# Tuning a nanobody against a Bacteroidales DUF3791 protein

A phenylalanine on one of the target's helices stood out at this site, with acidic residues a turn away on either side and several nanobody side chains gathered around its ring. The target was a DUF3791 domain-containing protein from Bacteroidales, possibly just one domain of it, and the binder was a 121-residue nanobody (VHH).

Target sequence: MNEQIDIPAELYEDEVVCFFADRYHTSTENVVRCFLVQDGICPEQENEPITFRLEDNEMEIMRGLIYGSHS

Starting nanobody: QVQLVESGGGLVQAGGSLRLSCAASGFTFSKAFVWWYRQAPGKEREWVAAIFSRSSNTWYADSVKGRFTISRDNAKNTVYLQMNSLKPEDTAVYYCNVDKLTSSGEHDEYWGQGTQVTVSA

A model of the two together, with the target as the first chain:
Amino acid sequence: MNEQIDIPAELYEDEVVCFFADRYHTSTENVVRCFLVQDGICPEQENEPITFRLEDNEMEIMRGLIYGSHS
Amino acid sequence: QVQLVESGGGLVQAGGSLRLSCAASGFTFSKAFVWWYRQAPGKEREWVAAIFSRSSNTWYADSVKGRFTISRDNAKNTVYLQMNSLKPEDTAVYYCNVDKLTSSGEHDEYWGQGTQVTVSA
């Protein structure tokens, strides 16, 4: 189930997404991809395996950034 | 040495308010997550609110949205949790947690000892 989510371009430069990218020694693109796989939105690609896992609290942070579930 | 000291807990009637404080020493609250967690007897510890950087980014669990507000005062090196419209199900020990990175990118996490909040019907 890919391509149903429109990821805002500014998310890839978001300070929190950058924090996670630094933590996992990866790119902000990979942080977003990891989130989409863990949230069940996209399948993991065999030629681009996910090498880290966002913790449950980090997943909730990402949901807030992407879906805007707070305010 | 990072130290986190929570305060502000107590006994309050349903519908009341409390403000919790988490005072930090040995580090400053920049480029870090500060979390409030709670744990009720017989239940798993759960996050309730988070703040990142200087009050620009906040998150809340659904169970507390609209009732709790997290904020930070950098001059006092303190994070607050304002809890309004309290319910008996908010009864728990509340913990402050700081989640930051070392210079090598390692997860560097600290916990306070907790403060009891009891909400009576």

Every structure and every effect on binding here came from a prediction of the interface, with nothing measured. Numbering runs sequentially along each chain, without an antibody scheme.

That phenylalanine was target F19, part of a helical stretch with E15, V16, F20, D22 and R23. A second helical stretch supplied N57, E60, I61 and L65. In the starting model, the binder's F33, F52 and L101 surrounded F19, its W35 and W59 lay against I61, and its H107 met R23. From the framework, binder Y37 hydrogen-bonded to target N57 and binder W47 rested on target E60.

Each round changed the incumbent, meaning the best design so far, and was compared with it. All swaps were in the binder.

## Round 1: F52D

F52D was strongly disfavored by the calculation. Binder F52, in CDR2, had covered target E15, V16 and F19, and the aspartate variant had no reliable pose. Removing a ring from a largely nonpolar patch and placing a negative charge near E15 could both have hurt.

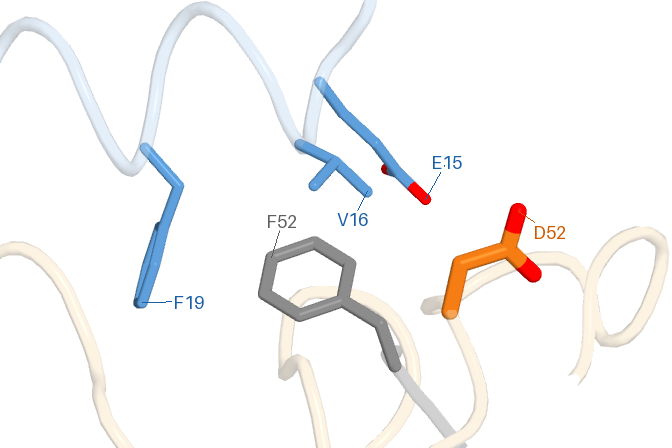
Binder F52D beside target E15, V16 and F19, with the old side chain gray, the new one orange and target residues blue. In every panel, a dashed line is a polar contact in that particular model; only those that persist from model to model count as bonds in the text.

## Round 2: K31R

The calculation favored K31R, which became the incumbent. The CDR1 lysine had only grazed target F19, whereas arginine lay against the ring and formed a salt bridge with target D22. Its flat, charged guanidinium group plausibly suited a spot where an aromatic residue and an acid were neighbors.

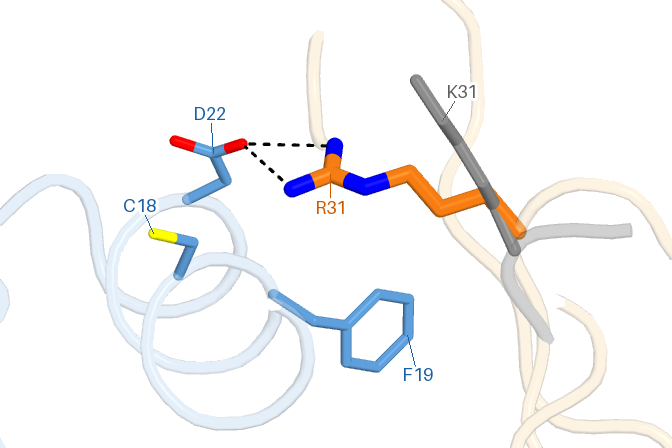
Binder K31R with target C18, F19 and D22.

## Round 3: F52E

F52E was heavily disfavored, and the R31 design stayed. As with aspartate, no dependable pose emerged. Glutamate's extra methylene apparently did not make an acid a workable replacement for the ring over target E15, V16 and F19.

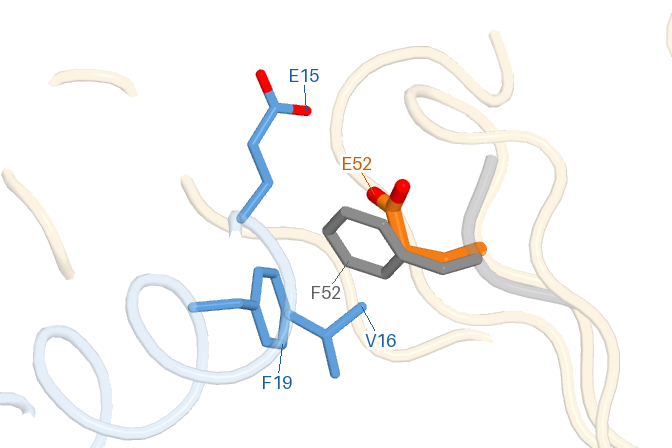
Binder F52E near target E15, V16 and F19.

## Round 4: F52T and H107R

Together, F52T and H107R were disfavored. Threonine only brushed target E15 and V16 and no longer reached F19. In CDR3, R107 kept the histidine's contact with target R23 and added a salt bridge to target E55, but also brought two positive charges close together. Lost packing or repulsion could have been responsible.

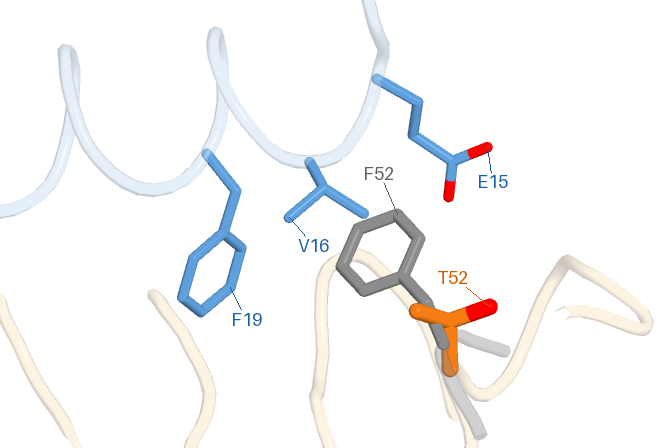
Binder F52T with target E15, V16 and F19.

## Round 5: F33M and F52H

F33M with F52H was disfavored by a wide margin. Binder F33, in CDR1, had spanned target V16, F19, F20 and I61, while methionine held only F19 and I61. H52 kept V16 and F19 but let go of E15.

Binder D99 and H107 picked up contact with F19, as R31 lost it and L101 left target R23. The hydrophobic center seemed less well filled, though the blame could not be divided between the swaps.

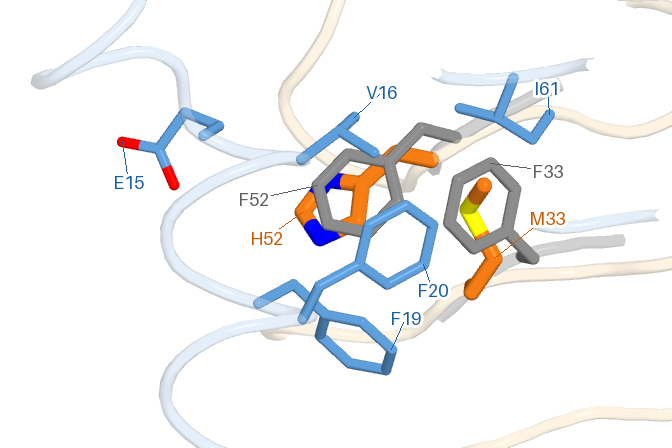
Binder F33M and F52H among target E15, V16, F19, F20 and I61.

## Round 6: S55N

The calculation was indifferent to S55N, and it was not kept. The CDR2 serine had no consistent target contact, and asparagine just reached target V16. Binder W47 also gained contact with target N57, but neither addition made an evident difference.

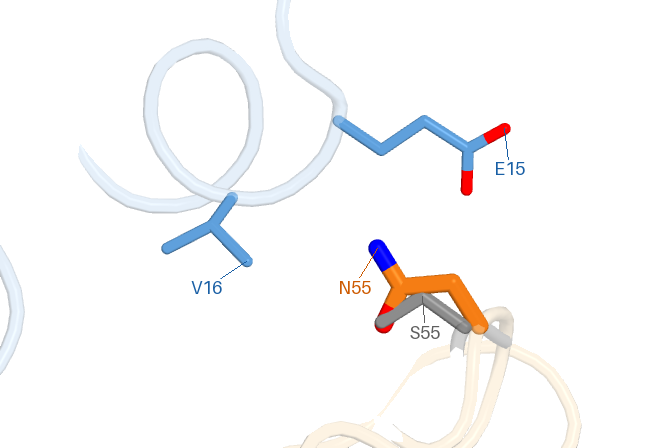
Binder S55N beside target E15 and V16.

## Round 7: F52L

F52L was sharply disfavored. Leucine still touched target E15, V16 and F19, just as phenylalanine had, so the list of partners did not explain the drop. One possibility was that a branched aliphatic group fitted this surface less closely than a flat ring.

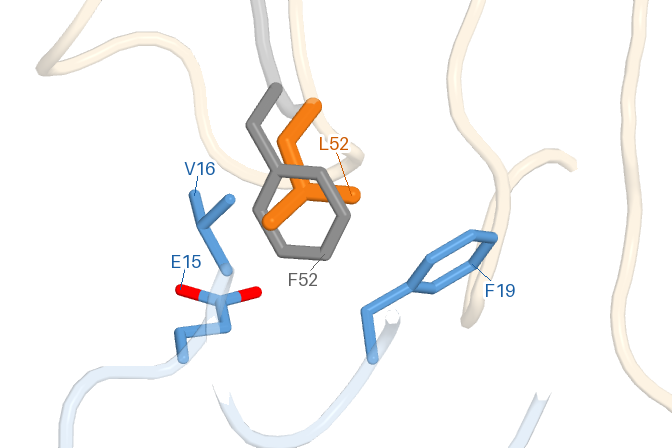
Binder F52L against target E15, V16 and F19.

## Round 8: R54G

R54G was neither favored nor disfavored, leaving the incumbent in place. Glycine gave up this CDR2 arginine's salt bridge with target E15 and retained only a faint contact, while binder W47 gained target N57. The bridge apparently contributed little to predicted binding, as is common when charges can interact with water instead.

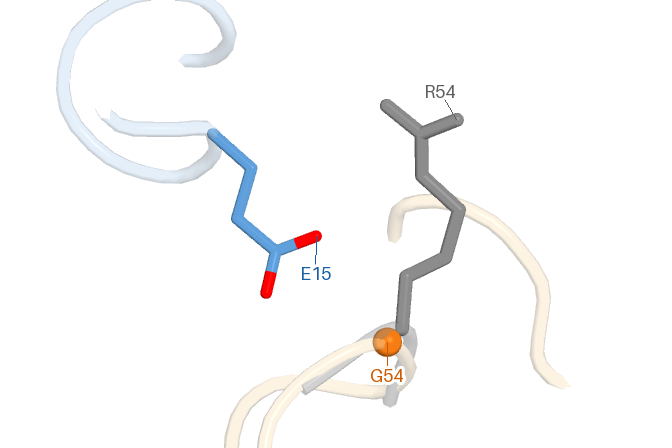
Binder R54G next to target E15.

## Round 9: F52S and S104I

The calculation came down hard against F52S with S104I. No trustworthy pose remained to inspect. Binder S104, in CDR3, had only skimmed target H25, while F52 had covered E15, V16 and F19. Earlier rounds made the missing ring the likelier cause, but isoleucine was not tested separately.

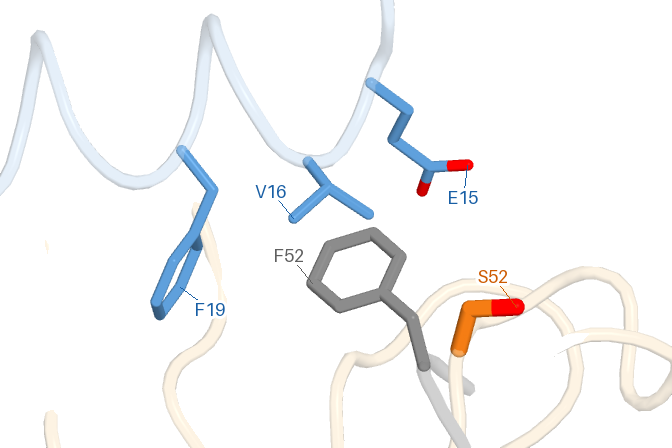
Binder F52S with target E15, V16 and F19.

## Round 10: F52W

F52W was disfavored, though less severely than leucine. Tryptophan preserved the packing on target E15, V16 and F19 and added a hydrogen bond to E15. Binder W47 gained target N57, but R31 lost its contact with F19. The larger ring may have disturbed the arrangement around F19, at a cost the hydrogen bond did not repay.

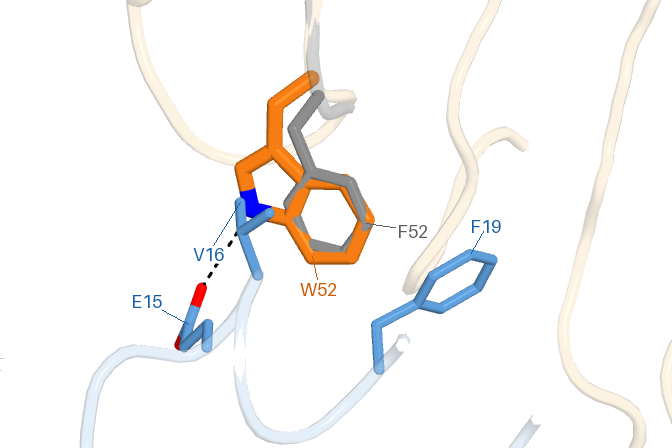
Binder F52W against target E15, V16 and F19.

## Round 11: D99P and L101Y

The CDR3 pair D99P and L101Y was strongly disfavored. Proline replaced the aspartate's salt bridge to target R23 with a glancing contact, while tyrosine kept leucine's partners, target F19, D22 and R23. Binder W47 gained target N57, but R31 lost both F19 and its bridge to D22. Proline's rigid backbone or tyrosine's bulk might have displaced these interactions.

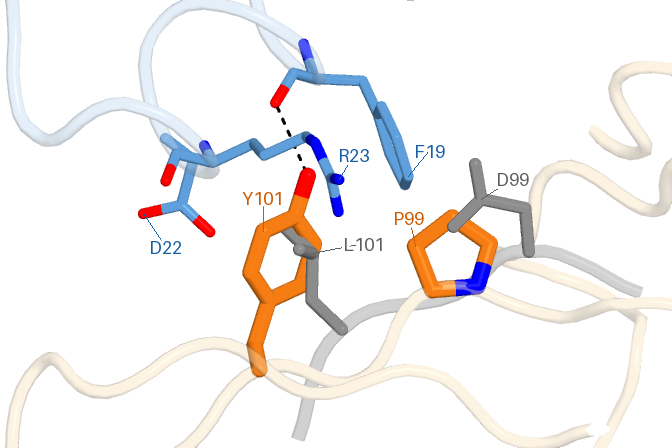
Binder L101Y and D99P with target F19, D22 and R23.

## Round 12: D99E and L101F

D99E with L101F came out about level, so neither was carried forward. Glutamate kept the bridge to target R23 and added packing on F19 and R23, and F101 retained leucine's partners. Binder W47 again reached target N57.

Against that, binder W59 lost target L65 and its hydrogen bond to the I61 backbone, H107 left R23, and binder D62 came near the like-charged target E60. Gains and losses may have canceled. A ring at 101 was evidently tolerable in this combination.

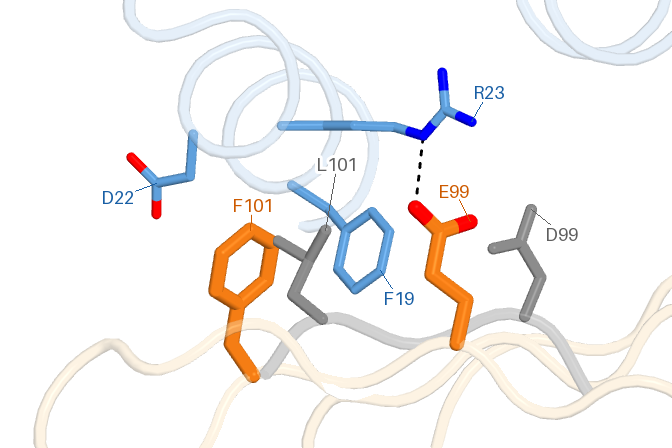
Binder L101F and D99E with target F19, D22 and R23.

## Round 13: W59F

The calculation heavily disfavored W59F. In the incumbent, this CDR2 tryptophan lay across target V16, I61 and L65 and hydrogen-bonded to the I61 backbone. Phenylalanine kept I61 and L65, but missed V16 and had no NH to donate. Since round 12 had lost that hydrogen bond without a net penalty, the indole's reach across both helical stretches probably mattered too.

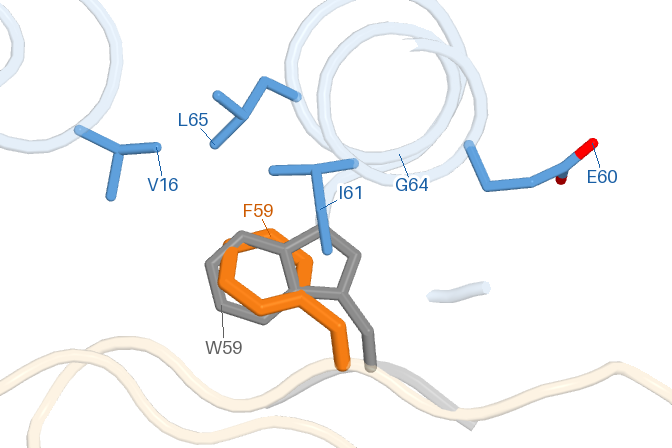
Binder W59F with target V16, E60, I61, G64 and L65.

## Round 14: R31V and W35H

R31V combined with W35H was disfavored. Valine still touched target F19 but could not form a salt bridge with D22. Histidine barely reached target N57 and I61, where W35 had packed. Binder D99 and H107 gained F19 and W47 gained target N57, while L101 lost R23. Either the missing charge or the smaller ring could have accounted for the decline.

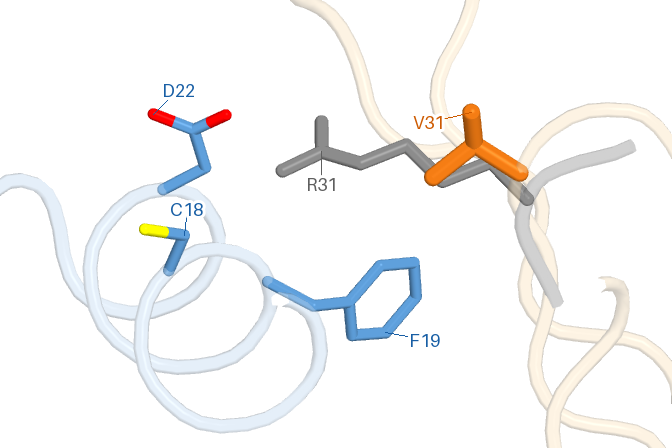
Binder R31V beside target C18, F19 and D22.

## Round 15: N57M

N57M made no clear difference to the calculation and was dropped. The binder's own N57, in CDR2, had hydrogen-bonded to S71 at the end of the target chain. Methionine leaned on target L65 instead, apparently an even trade of a polar contact for a nonpolar one.

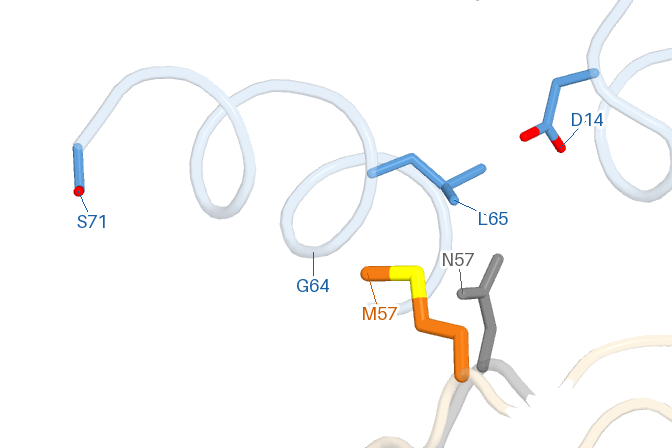
Binder N57M with target D14, G64, L65 and S71.

## Round 16: W59L

W59L was disfavored by a large margin. Leucine held only target I61, giving up V16, L65 and the backbone hydrogen bond, and binder L101 also slipped off target D22. Together with W59F, this suggested that a smaller hydrophobic group could not do the indole's job.

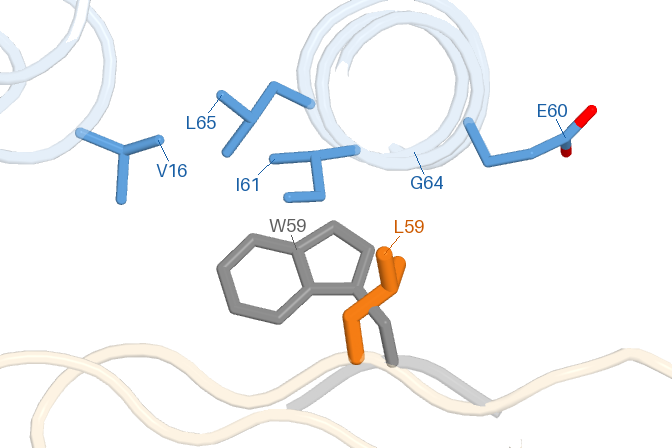
Binder W59L with target V16, E60, I61, G64 and L65.

## Round 17: R31I and G105K

The calculation disfavored R31I paired with G105K. Isoleucine kept target F19 but lost the bridge to D22. In CDR3, where G105 had only grazed target D22, R23 and H25, lysine packed on D22 and supplied a bridge of its own. Binder D99 gained F19 and W47 gained target N57, while L101 lost R23. Pairing with D22 from another position apparently did not replace R31, though lysine may have carried its own cost.

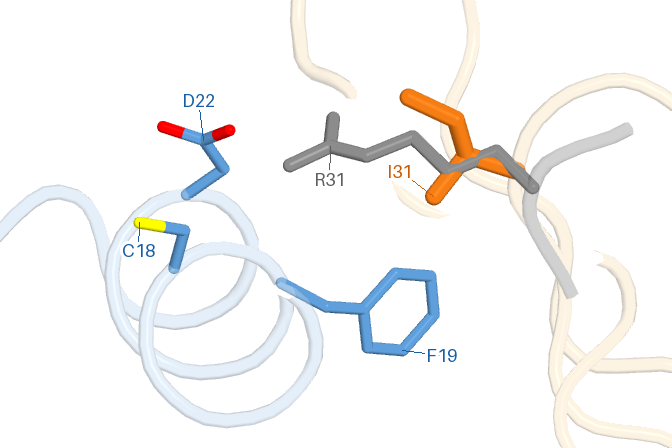
Binder R31I beside target C18, F19 and D22.

## Round 18: F52I

F52I was strongly disfavored. Isoleucine touched target E15 and V16 but not F19. Binder H107 gained F19, while R31 lost it and L101 lost target R23. As with leucine, hydrophobicity alone seemed insufficient, and phenylalanine's shape may have helped organize the neighboring contacts.

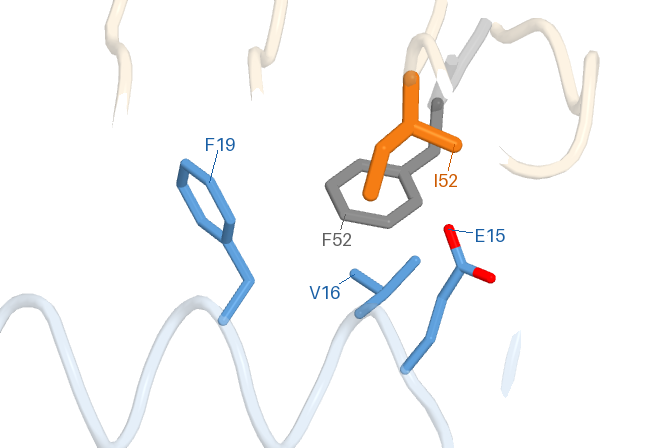
Binder F52I with target E15, V16 and F19.

## Round 19: S55N and G105L

S55N together with G105L was favored by the calculation, and the pair became the incumbent. N55 made only light contact with target E15 and V16. L105 packed against target D22, which glycine had merely brushed, and R31 kept its bridge to that residue. Because S55N alone had been neutral, the added leucine packing was the likelier source of the gain, although the swaps may have worked jointly.

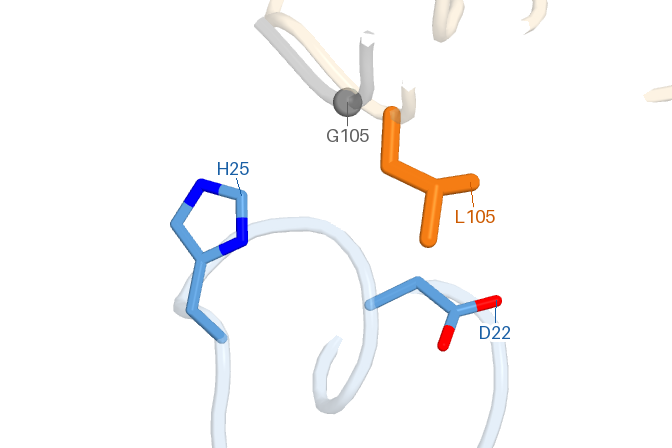
Binder G105L with target D22 and H25.

## The resulting design

The best design overall carried K31R, S55N and G105L. The calculation strongly favored it over the start, although its predicted interface was only moderately confident.

Final nanobody: QVQLVESGGGLVQAGGSLRLSCAASGFTFSRAFVWWYRQAPGKEREWVAAIFSRNSNTWYADSVKGRFTISRDNAKNTVYLQMNSLKPEDTAVYYCNVDKLTSSLEHDEYWGQGTQVTVSA

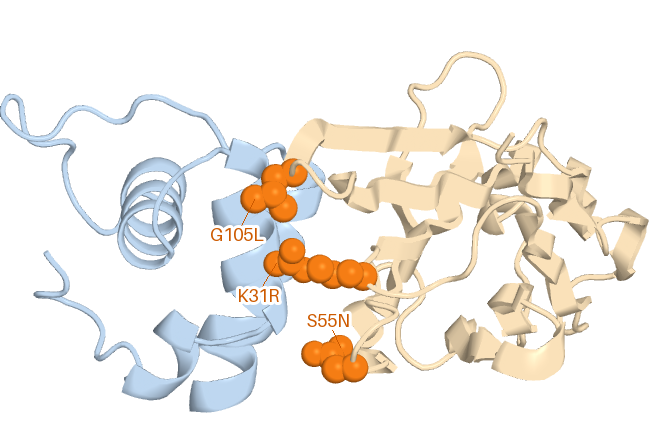
The final complex, with the target pale blue, the binder pale orange and side chains that differ from the start shown as orange spheres.

## What this target wanted from a binder

The predictions favored an aromatic center covering target V16, F19 and I61. The clearest preferences were phenylalanine at binder position 52, where even leucine and tryptophan were disfavored, and tryptophan at 59, whose indole spanned both helical stretches and bonded to the target backbone. Binder F33 and W35 completed this center, but were only replaced alongside other swaps, so the case for each was weaker.

Around target F19 and D22, the predictions favored arginine at binder 31, combining ring contact with a salt bridge, and probably leucine at 105 for extra packing. Leucine at 101 covered target F19, D22 and R23, and phenylalanine was tolerated there alongside E99. Binder positions 54, 55 and 57 each accepted a swap with little predicted effect.

The main things to avoid were acidic or aliphatic replacements at 52, smaller side chains at 59 and, less certainly, giving up R31 or combining P99 with Y101. An added hydrogen bond or salt bridge did not guarantee better predicted binding. The favored designs kept the aromatic center intact and added contact beside it.